# Side-chain substitutions in a minibinder against an SRPBCC domain protein

The target was an SRPBCC domain-containing protein from the Bacteroidota/Chlorobiota group, and the sequence used may represent a single domain of it. Its binding site brought together strands, loops and helices, forming an aromatic surface accompanied by acidic and other polar groups.

Target sequence: MTYSIKHLFHIDAPRQNVFNAIATIEGLSNWWTVQTEGSSGLGKHIQFDFGDYKGPKMKVVELVADEKIVWECVASDHGWLGHTFVFSLDENEGKTRVRFSHNGWQEQNDFYSSCCFSWGRYMESLRQYCQTGKGEAYGSEGYR

The starting design was a helical minibinder of 81 residues: SLRDELKDDPDARRDLREVARAGRGDDEAASRFLAEALRAYARRVGRDDLLRRLQDDAYIARLLKQYGGSANAFLFAYFMQ

Folding the sequences together gives this model.
């Protein structure tokens, strides 16, 4: 049995815009980390770094236009190898509803709890980016 | 928490940045370097109680158990905060 980190929230922006914020290198670099490199097409790899810390490498394993993006972590120094990350989008009363999950956790330890909080901050960064054009990516002027 | 203390200390941040770089891909090395950096912090700020605990491998192991036994996970959480 594994555990998941889950976030459910709404973004006041068109679903296509929200999808593009997650499914493109430019989008990701505006809300998660400025140090986002690679290619975001199905089967391609994206490297995320955080200053001098080399972050996870994600393979895009599912990509359904305007509906769903799934990553699998294929390299990590911090225990995310084999974890999956799901962004599911639909429309709810004129807004985009986002269901995020980070799956594959073996324990709900302090690292898990810390990542729950950090993902919450970055989900708000995604929402602000989609709604205002300015995110809070690590390494950006908006980073809090 | 210890991570919260270290966040606001520029010398600790610099040292932990070097630990992350030097321990990349080698969790045992990262663990040793992390322990050394934490001891250096405790000495510098005069936390004798913390310094004594950081000499105990069991204390280091308990700290890292909350990060799956991984110094690199501790560092990732530290830099992400």
């Amino acid at each position: 049995m594994t555990y998941s980190i889950k976030h459910l929230f709404h973004i006041d922006a068109p679903r296509q815009n929200v999808f593009n914020a997650i499914a493109t290198i430019e989008g990701l670099s505006n809300w998660w980390t400025v140090q986002t490199e690679g290619s975001s097409g199905l089967g391609k790899h994206i490297q995320f770094d955080f200053g001098d810390y080399k972050g996870p490498k994600m393979k895009v394993v599912e990509l359904v236009a305007d509906e769903k993006i799934v990553w699998e972590c294929v390299a990590s120094d911090h225990g995310w190898l084999g974890h999956t990350f799901v962004f599911s989008l639909d429309e709810n009363e004129g807004k985009t509803r986002v269901r995020f999950s980070h799956n594959g956790w073996q324990e709900q330890n302090d690292f898990y709890s810390s990542c729950c909080f950090s993902w919450g901050r970055y989900m708000e960064s995604l929402r602000q980016y989609c709604q205002t054009g300015k995110g809070e990516a690590y390494g950006s002027e908006g980073y809090r | 928490s210890l991570r919260d203390e270290l966040k606001d200390d520029p010398d600790a941040r610099r040292d932990l940045r070097e630990v992350a770089r030097a321990g990349r891909g080698d969790d045992e090395a990262a663990s040793r370097f992390l322990a050394e950096a934490l001891r250096a912090y405790a000495r510098r700020v005069g936390r004798d109680d913390l310094l004594r605990r950081l000499q105990d491998d069991a204390y280091i192991a308990r700290l890292l158990k909350q990060y799956g036994g991984s110094a690199n996970a501790f560092l990732f959480a530290y830099f992400m905060q």

Helix 6 of the binder lay against target residues F50, Y53, H78, W80, F111 and Y122. Helix 2 and the following loop met target D52, K54 and D77, while helix 5 met target N109, D110 and F111.

All structures and outcomes were computed, so statements about binding describe predicted interface quality without experimental support. Each step modified the best design so far, called the current lead, and was compared with it.

## Step 1: Q66N

Binder Q66, in helix 5, used its backbone to hydrogen-bond with target N109, D110 and F111, and its side chain to bond with the D110 backbone. Shortening it to asparagine was predicted to be damaging, and the starting design remained the current lead. N66 preserved the backbone bonds, but its amide now engaged the side chain of D110. It probably lacked the reach for the original bond.

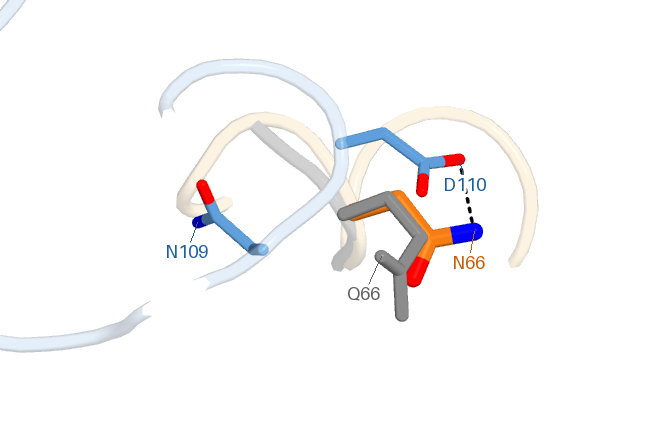
Q66N beside target N109 and D110, with the old side chain in gray, the new one in orange and target residues in blue. These views use one predicted model apiece and draw its polar contacts as dashes; the discussion ignores those that don't recur across predictions.

## Step 2: R24H/Y67L

In the loop after helix 2, binder R24 hydrogen-bonded to the backbone of target D52 and rested against K54. Binder Y67, in helix 5, lay against target D110 and F111. With both replaced, the design was expected to be a far weaker binder and was discarded. It could not be placed reliably on the target. Losing arginine's reach, tyrosine's broad ring or both may have been responsible.

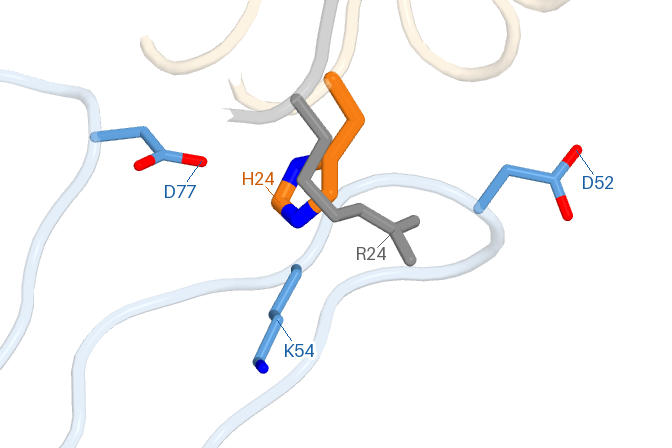
R24H with target D52, K54 and D77.

## Step 3: R21W/Q66N

Tryptophan replaced binder R21, which formed a salt bridge from helix 2 to target D52, and asparagine again replaced Q66 beside target D110. The pair was predicted to be severely damaging and was dropped. No dependable binding geometry emerged. Since Q66N alone had cost less, removing the salt bridge or adding a bulky ring probably contributed, although R21W was never examined separately.

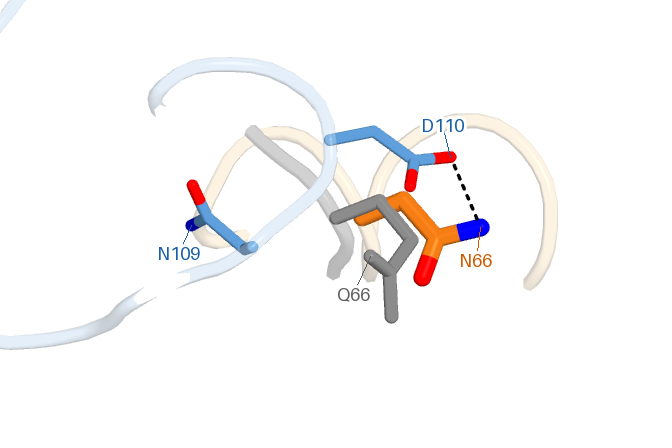
The Q66N substitution of this pair, with target N109 and D110.

## Step 4: F76Y

Binder F76 projected from helix 6 into the cluster of target F50, Y53, H78, W80 and F111. Tyrosine added only a hydroxyl group, yet the variant was expected to be a weaker binder and was not kept. Its position on the target was uncertain. A plausible explanation is that the largely nonpolar pocket offered the hydroxyl neither room nor a good hydrogen-bond partner.

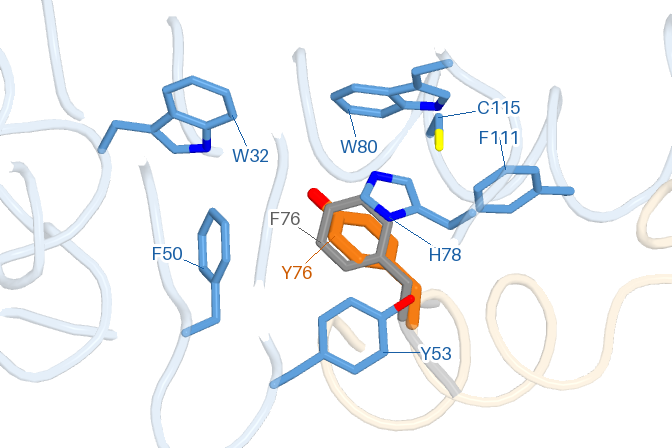
F76Y among target W32, F50, Y53, H78, W80, F111 and C115.

## Step 5: A77Y

The methyl group of binder A77, in helix 6, touched target F111. Exchanging it for tyrosine was predicted to be highly damaging, so alanine stayed. The modelled complex was too uncertain to reveal new contacts, but a large ring here may have held the helix away from F111.

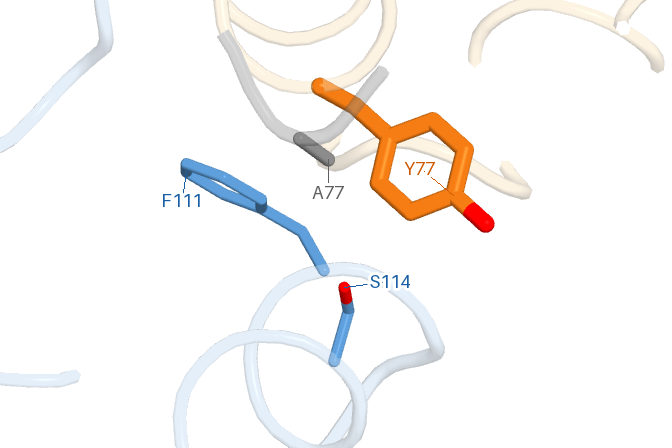
A77Y next to target F111 and S114.

## Step 6: Q66M/F76M

Methionine replaced both binder Q66, which bonded to the target's N109–F111 segment, and F76, which occupied the aromatic pocket. A weaker binder was expected, and the current lead stood. No trustworthy arrangement was obtained. Methionine supplies neither glutamine's amide nor phenylalanine's flat ring, so either substitution could have accounted for the decline.

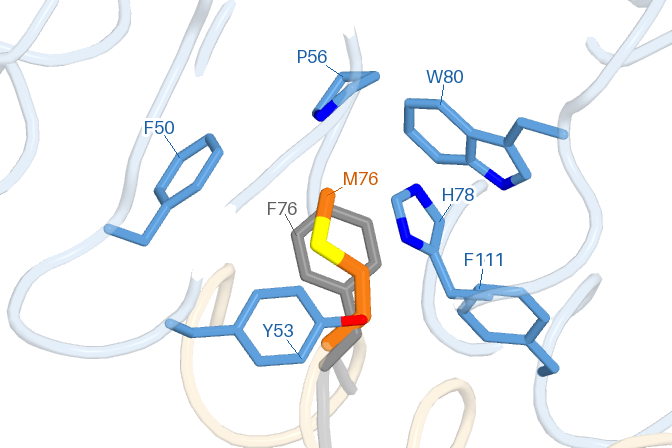
F76M with target F50, Y53, P56, H78, W80 and F111.

## Step 7: A77Q

Binder A77, in contact with target F111, was next changed to the flexible, polar glutamine. This design was expected to be a much weaker binder and was set aside, its placement unresolved. Because the chemically different tyrosine had fared similarly, limited space was the likeliest common cause.

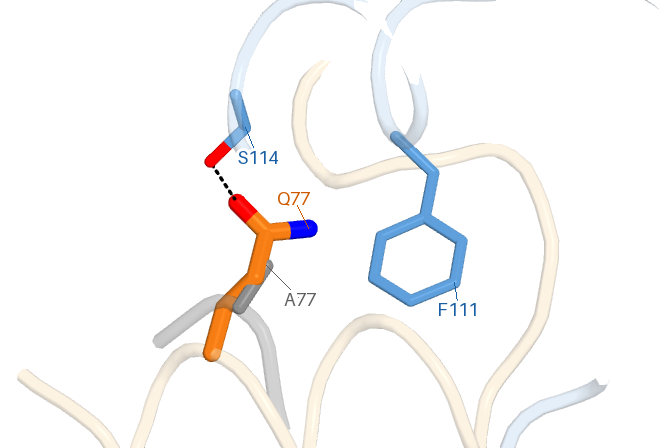
A77Q next to target F111 and S114.

## Step 8: M80L

At the end of helix 6, binder M80 nestled against target F50 and Y122, while its backbone bonded to target R121 and Y143. Leucine was predicted to be tolerated, with no clear gain, so methionine was retained.

L80 kept the hydrophobic contacts but lost the backbone bonds. Nearby, binder F79 left target Y53 and gained a backbone bond to Y143, and binder Q81 bonded to target S114 and R121. These exchanges apparently balanced out.

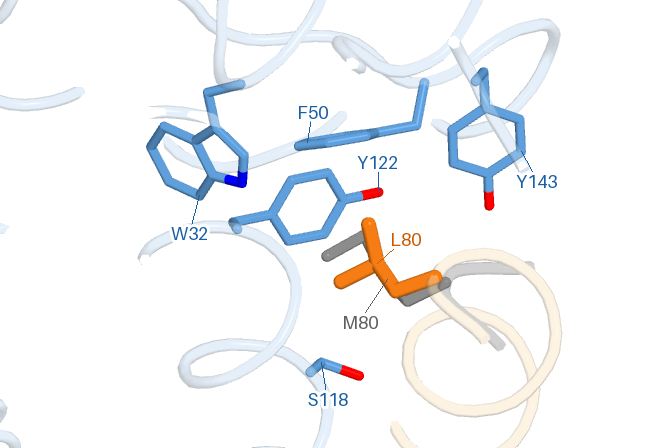
M80L with target W32, F50, S118, Y122 and Y143.

## Step 9: F76V

The small, branched valine took the place of binder F76 in the target's aromatic pocket. The substitution was predicted to be very damaging and was rejected. Although no reliable complex was available to inspect, valine probably left much of the pocket empty. Together with F76Y, this suggested a need for both the size and the nonpolar character of phenylalanine.

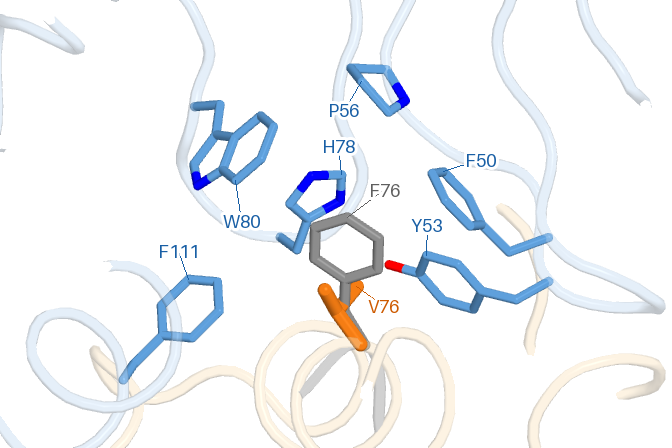
F76V with target F50, Y53, P56, H78, W80 and F111.

## Step 10: K65H

Binder K65, in helix 5, only grazed target E107 and N109. With histidine there, the design was expected to bind about as well as the current lead, which was kept. H65 brushed the same residues just as lightly, suggesting that this peripheral side chain contributed little.

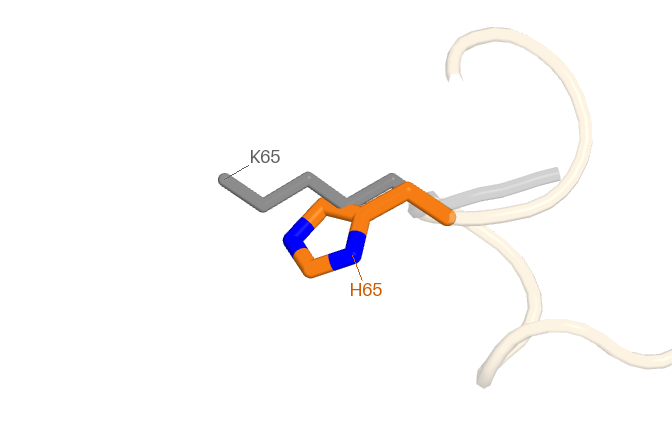
K65H on the binder, with no target residue close enough to be drawn.

## Step 11: E18R

Binder E18, in helix 2, had no persistent contact with the target. Reversing its charge with arginine was predicted to be advantageous, and the variant became the current lead. R18 made no lasting contact either, so direct interactions did not explain the gain. A more positive helix may have better complemented the acidic surface around target D52.

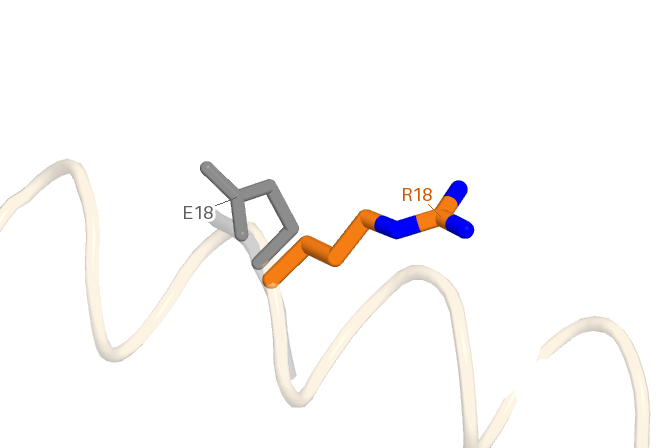
E18R on the binder, with no target residue near enough to show.

## Step 12: N72F

In helix 6, binder N72 leaned on target D77 and made a backbone hydrogen bond to target Y53. The phenylalanine variant was expected to be a weaker binder and was not carried forward. F72 maintained those interactions and added packing against Y53, but binder A20 lost contact with that ring, and binder G25 lost its bond to D77. The extra bulk seemed to have displaced neighboring parts of the binder.

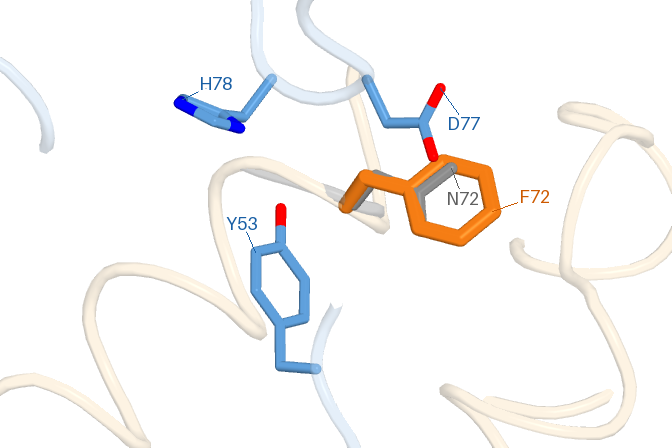
N72F with target Y53, D77 and H78.

## Step 13: L75I/F79L

Binder L75 and F79, a turn apart on helix 6, both pressed against target Y53. Changing them to isoleucine and leucine produced what was expected to be a stronger binder, and both substitutions joined E18R in the current lead.

The new side chains still touched Y53, and binder M80 gained contact with target Y138. Binder R17 no longer packed against target D52, and binder Q81 lost its backbone bond to target Y143. The aliphatic pair may have let the helix settle more favorably, but neither substitution could be credited individually.

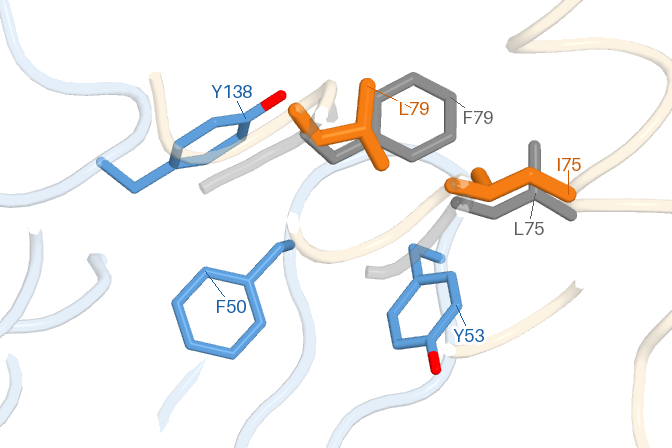
L75I and F79L with target F50, Y53 and Y138.

## Step 14: G25N

The backbone of binder G25, in the loop after helix 2, hydrogen-bonded to target D77. Introducing asparagine was predicted to be damaging, and glycine was retained. N25 had no stable target contact, and packing was also lost between binder R21 and target D52, and between binder M80 and target Y122 and Y138. Glycine's conformational freedom probably helped the loop present its backbone to D77.

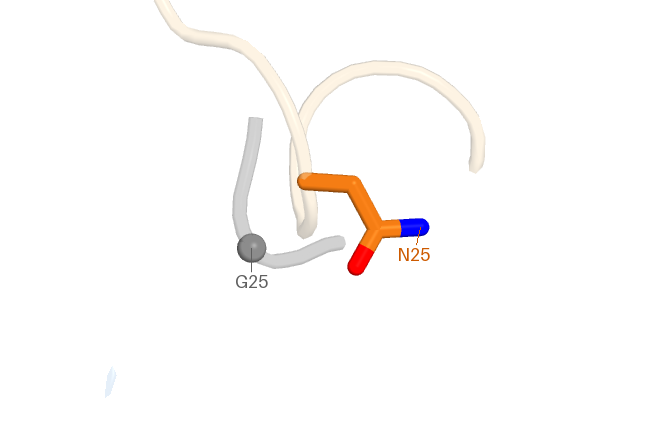
G25N, with the old binder laid onto the new pose and no target residue close enough to be drawn.

## Step 15: Q66K

Lysine replaced binder Q66, whose amide bonded to the backbone of target D110. The result was expected to be a far weaker binder, leaving the current lead unchanged. K66 retained packing on D110 and the backbone pairing with D110 and F111, but lost the side-chain bond and the backbone bond to target N109. As with Q66N, hydrogen-bond geometry appeared to matter, and a positive charge near an aspartate did not compensate.

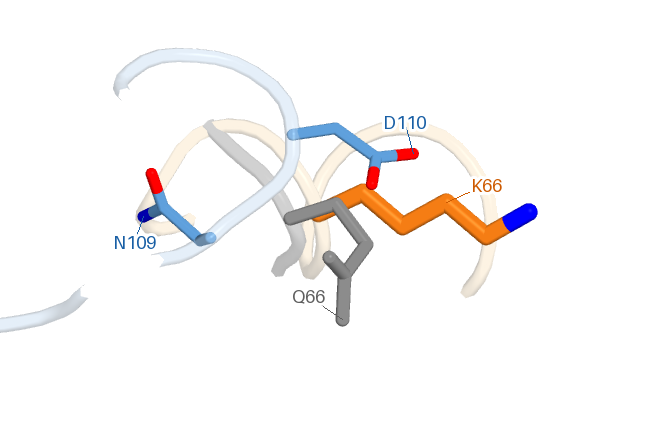
Q66K beside target N109 and D110.

## Step 16: A73V

Binder A73, in helix 6, sat against target H78 and F111. Enlarging it to valine was predicted to be severely damaging, so alanine remained. V73 touched the same residues, but binder G25 and N72 lost their contacts with target D77, and binder Q66 lost its backbone pairing with target D110. The added methyl groups probably wedged the surfaces apart.

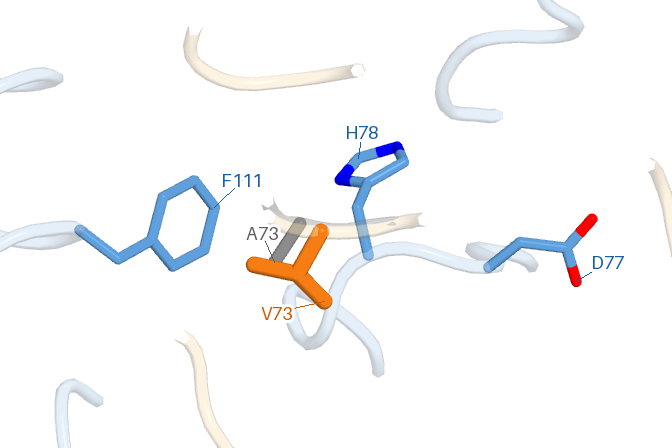
A73V with target D77, H78 and F111.

## Step 17: G23Y

At the end of helix 2, binder G23 made only glancing contact with target D77. Tyrosine here was expected to give a weaker binder and was not adopted. Y23 found no consistent partner, and hydrogen bonds disappeared from binder R24, G25 and Q81 to target D52, D77 and R121, respectively. Glycine often allows a tight turn out of a helix, so replacing it may have reshaped the adjoining loop.

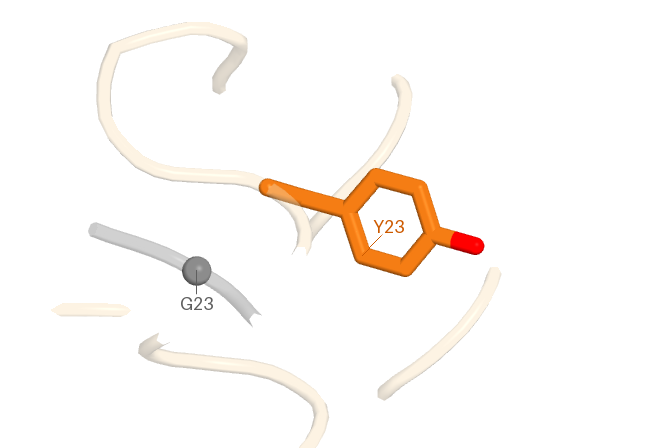
G23Y on the binder, with no target residue within drawing range.

## Step 18: R3L

Binder R3, in helix 1, hydrogen-bonded to target S114. Its replacement by leucine was predicted to be advantageous and was incorporated into the current lead. L3 made no regular contact with the target, so the contacts left the improvement unexplained. Leucine may have stabilized the helix, or the arginine's bond may not have repaid the cost of confining a flexible, charged side chain.

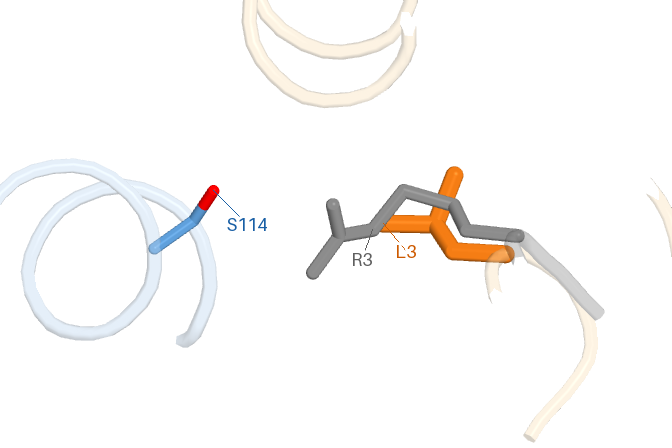
R3L with target S114.

## Step 19: N72F

Phenylalanine was tried again at binder N72, which now touched both target Y53 and D77 and still made its backbone bond to Y53. The substitution was again predicted to be damaging and was dropped. F72 preserved these contacts, and binder S70 gained a bond to the D77 backbone, but the bond from binder G25 to D77 vanished. That loss in both backgrounds suggested that the ring interfered with the loop.

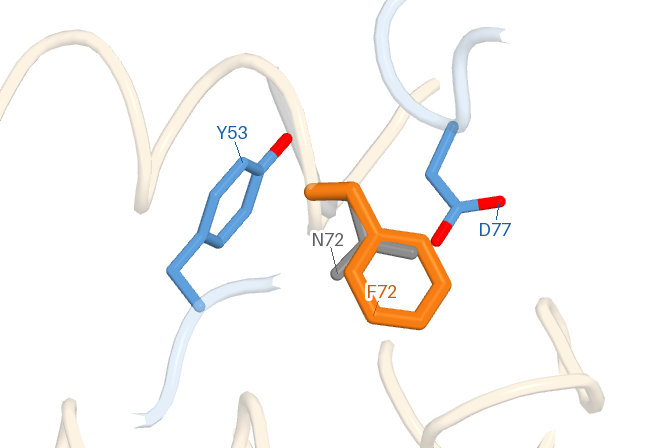
N72F with target Y53 and D77.

## The design carrying R3L/E18R/L75I/F79L

The best design overall combined R3L/E18R/L75I/F79L. It was expected to be a far stronger binder than the starting design, and its interface was predicted with confidence.

Final sequence: SLLDELKDDPDARRDLRRVARAGRGDDEAASRFLAEALRAYARRVGRDDLLRRLQDDAYIARLLKQYGGSANAFIFAYLMQ

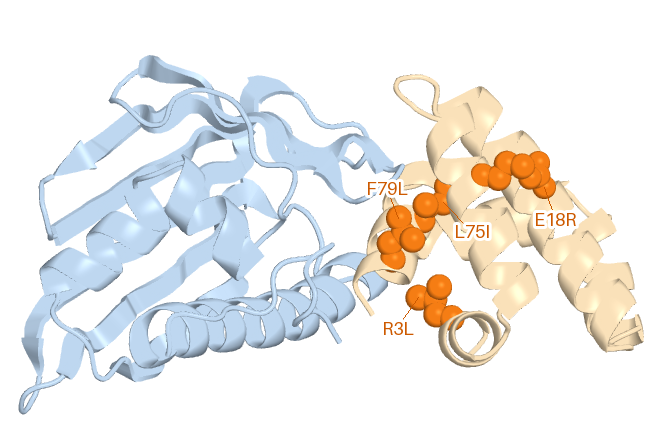
The whole final complex, with the target in pale blue, the binder in pale orange and the side chains that differ from the start as orange spheres.

## What the predictions favored

The predictions favored a closely fitted, hydrophobic helix 6 on the binder. Phenylalanine at position 76 suited the target's aromatic pocket better than tyrosine or valine, and small alanines at 73 and 77 suited the surface around target F111. Binder I75 and L79 were preferred as a pair against target Y53, while methionine or leucine at 80 served against target F50 and Y122.

Around this core, the favored design used polar contacts: binder R21 and R24 at target D52, the backbone of binder G25 at target D77, and binder Q66 along target N109–F111. Leucine at binder position 3 and arginine at 18 also helped, without steady contacts to explain why.

The binder changes to avoid, by these predictions, were extra bulk at 72, 73 or 77, replacement of glycine at 23 or 25, and loss of glutamine at 66 or phenylalanine at 76. R21, R24 and Y67 also seemed worth preserving, although they were changed only in paired substitutions. Keeping a residue's own contacts was not enough when the new side chain disturbed hydrogen bonds elsewhere, particularly the one to target D77.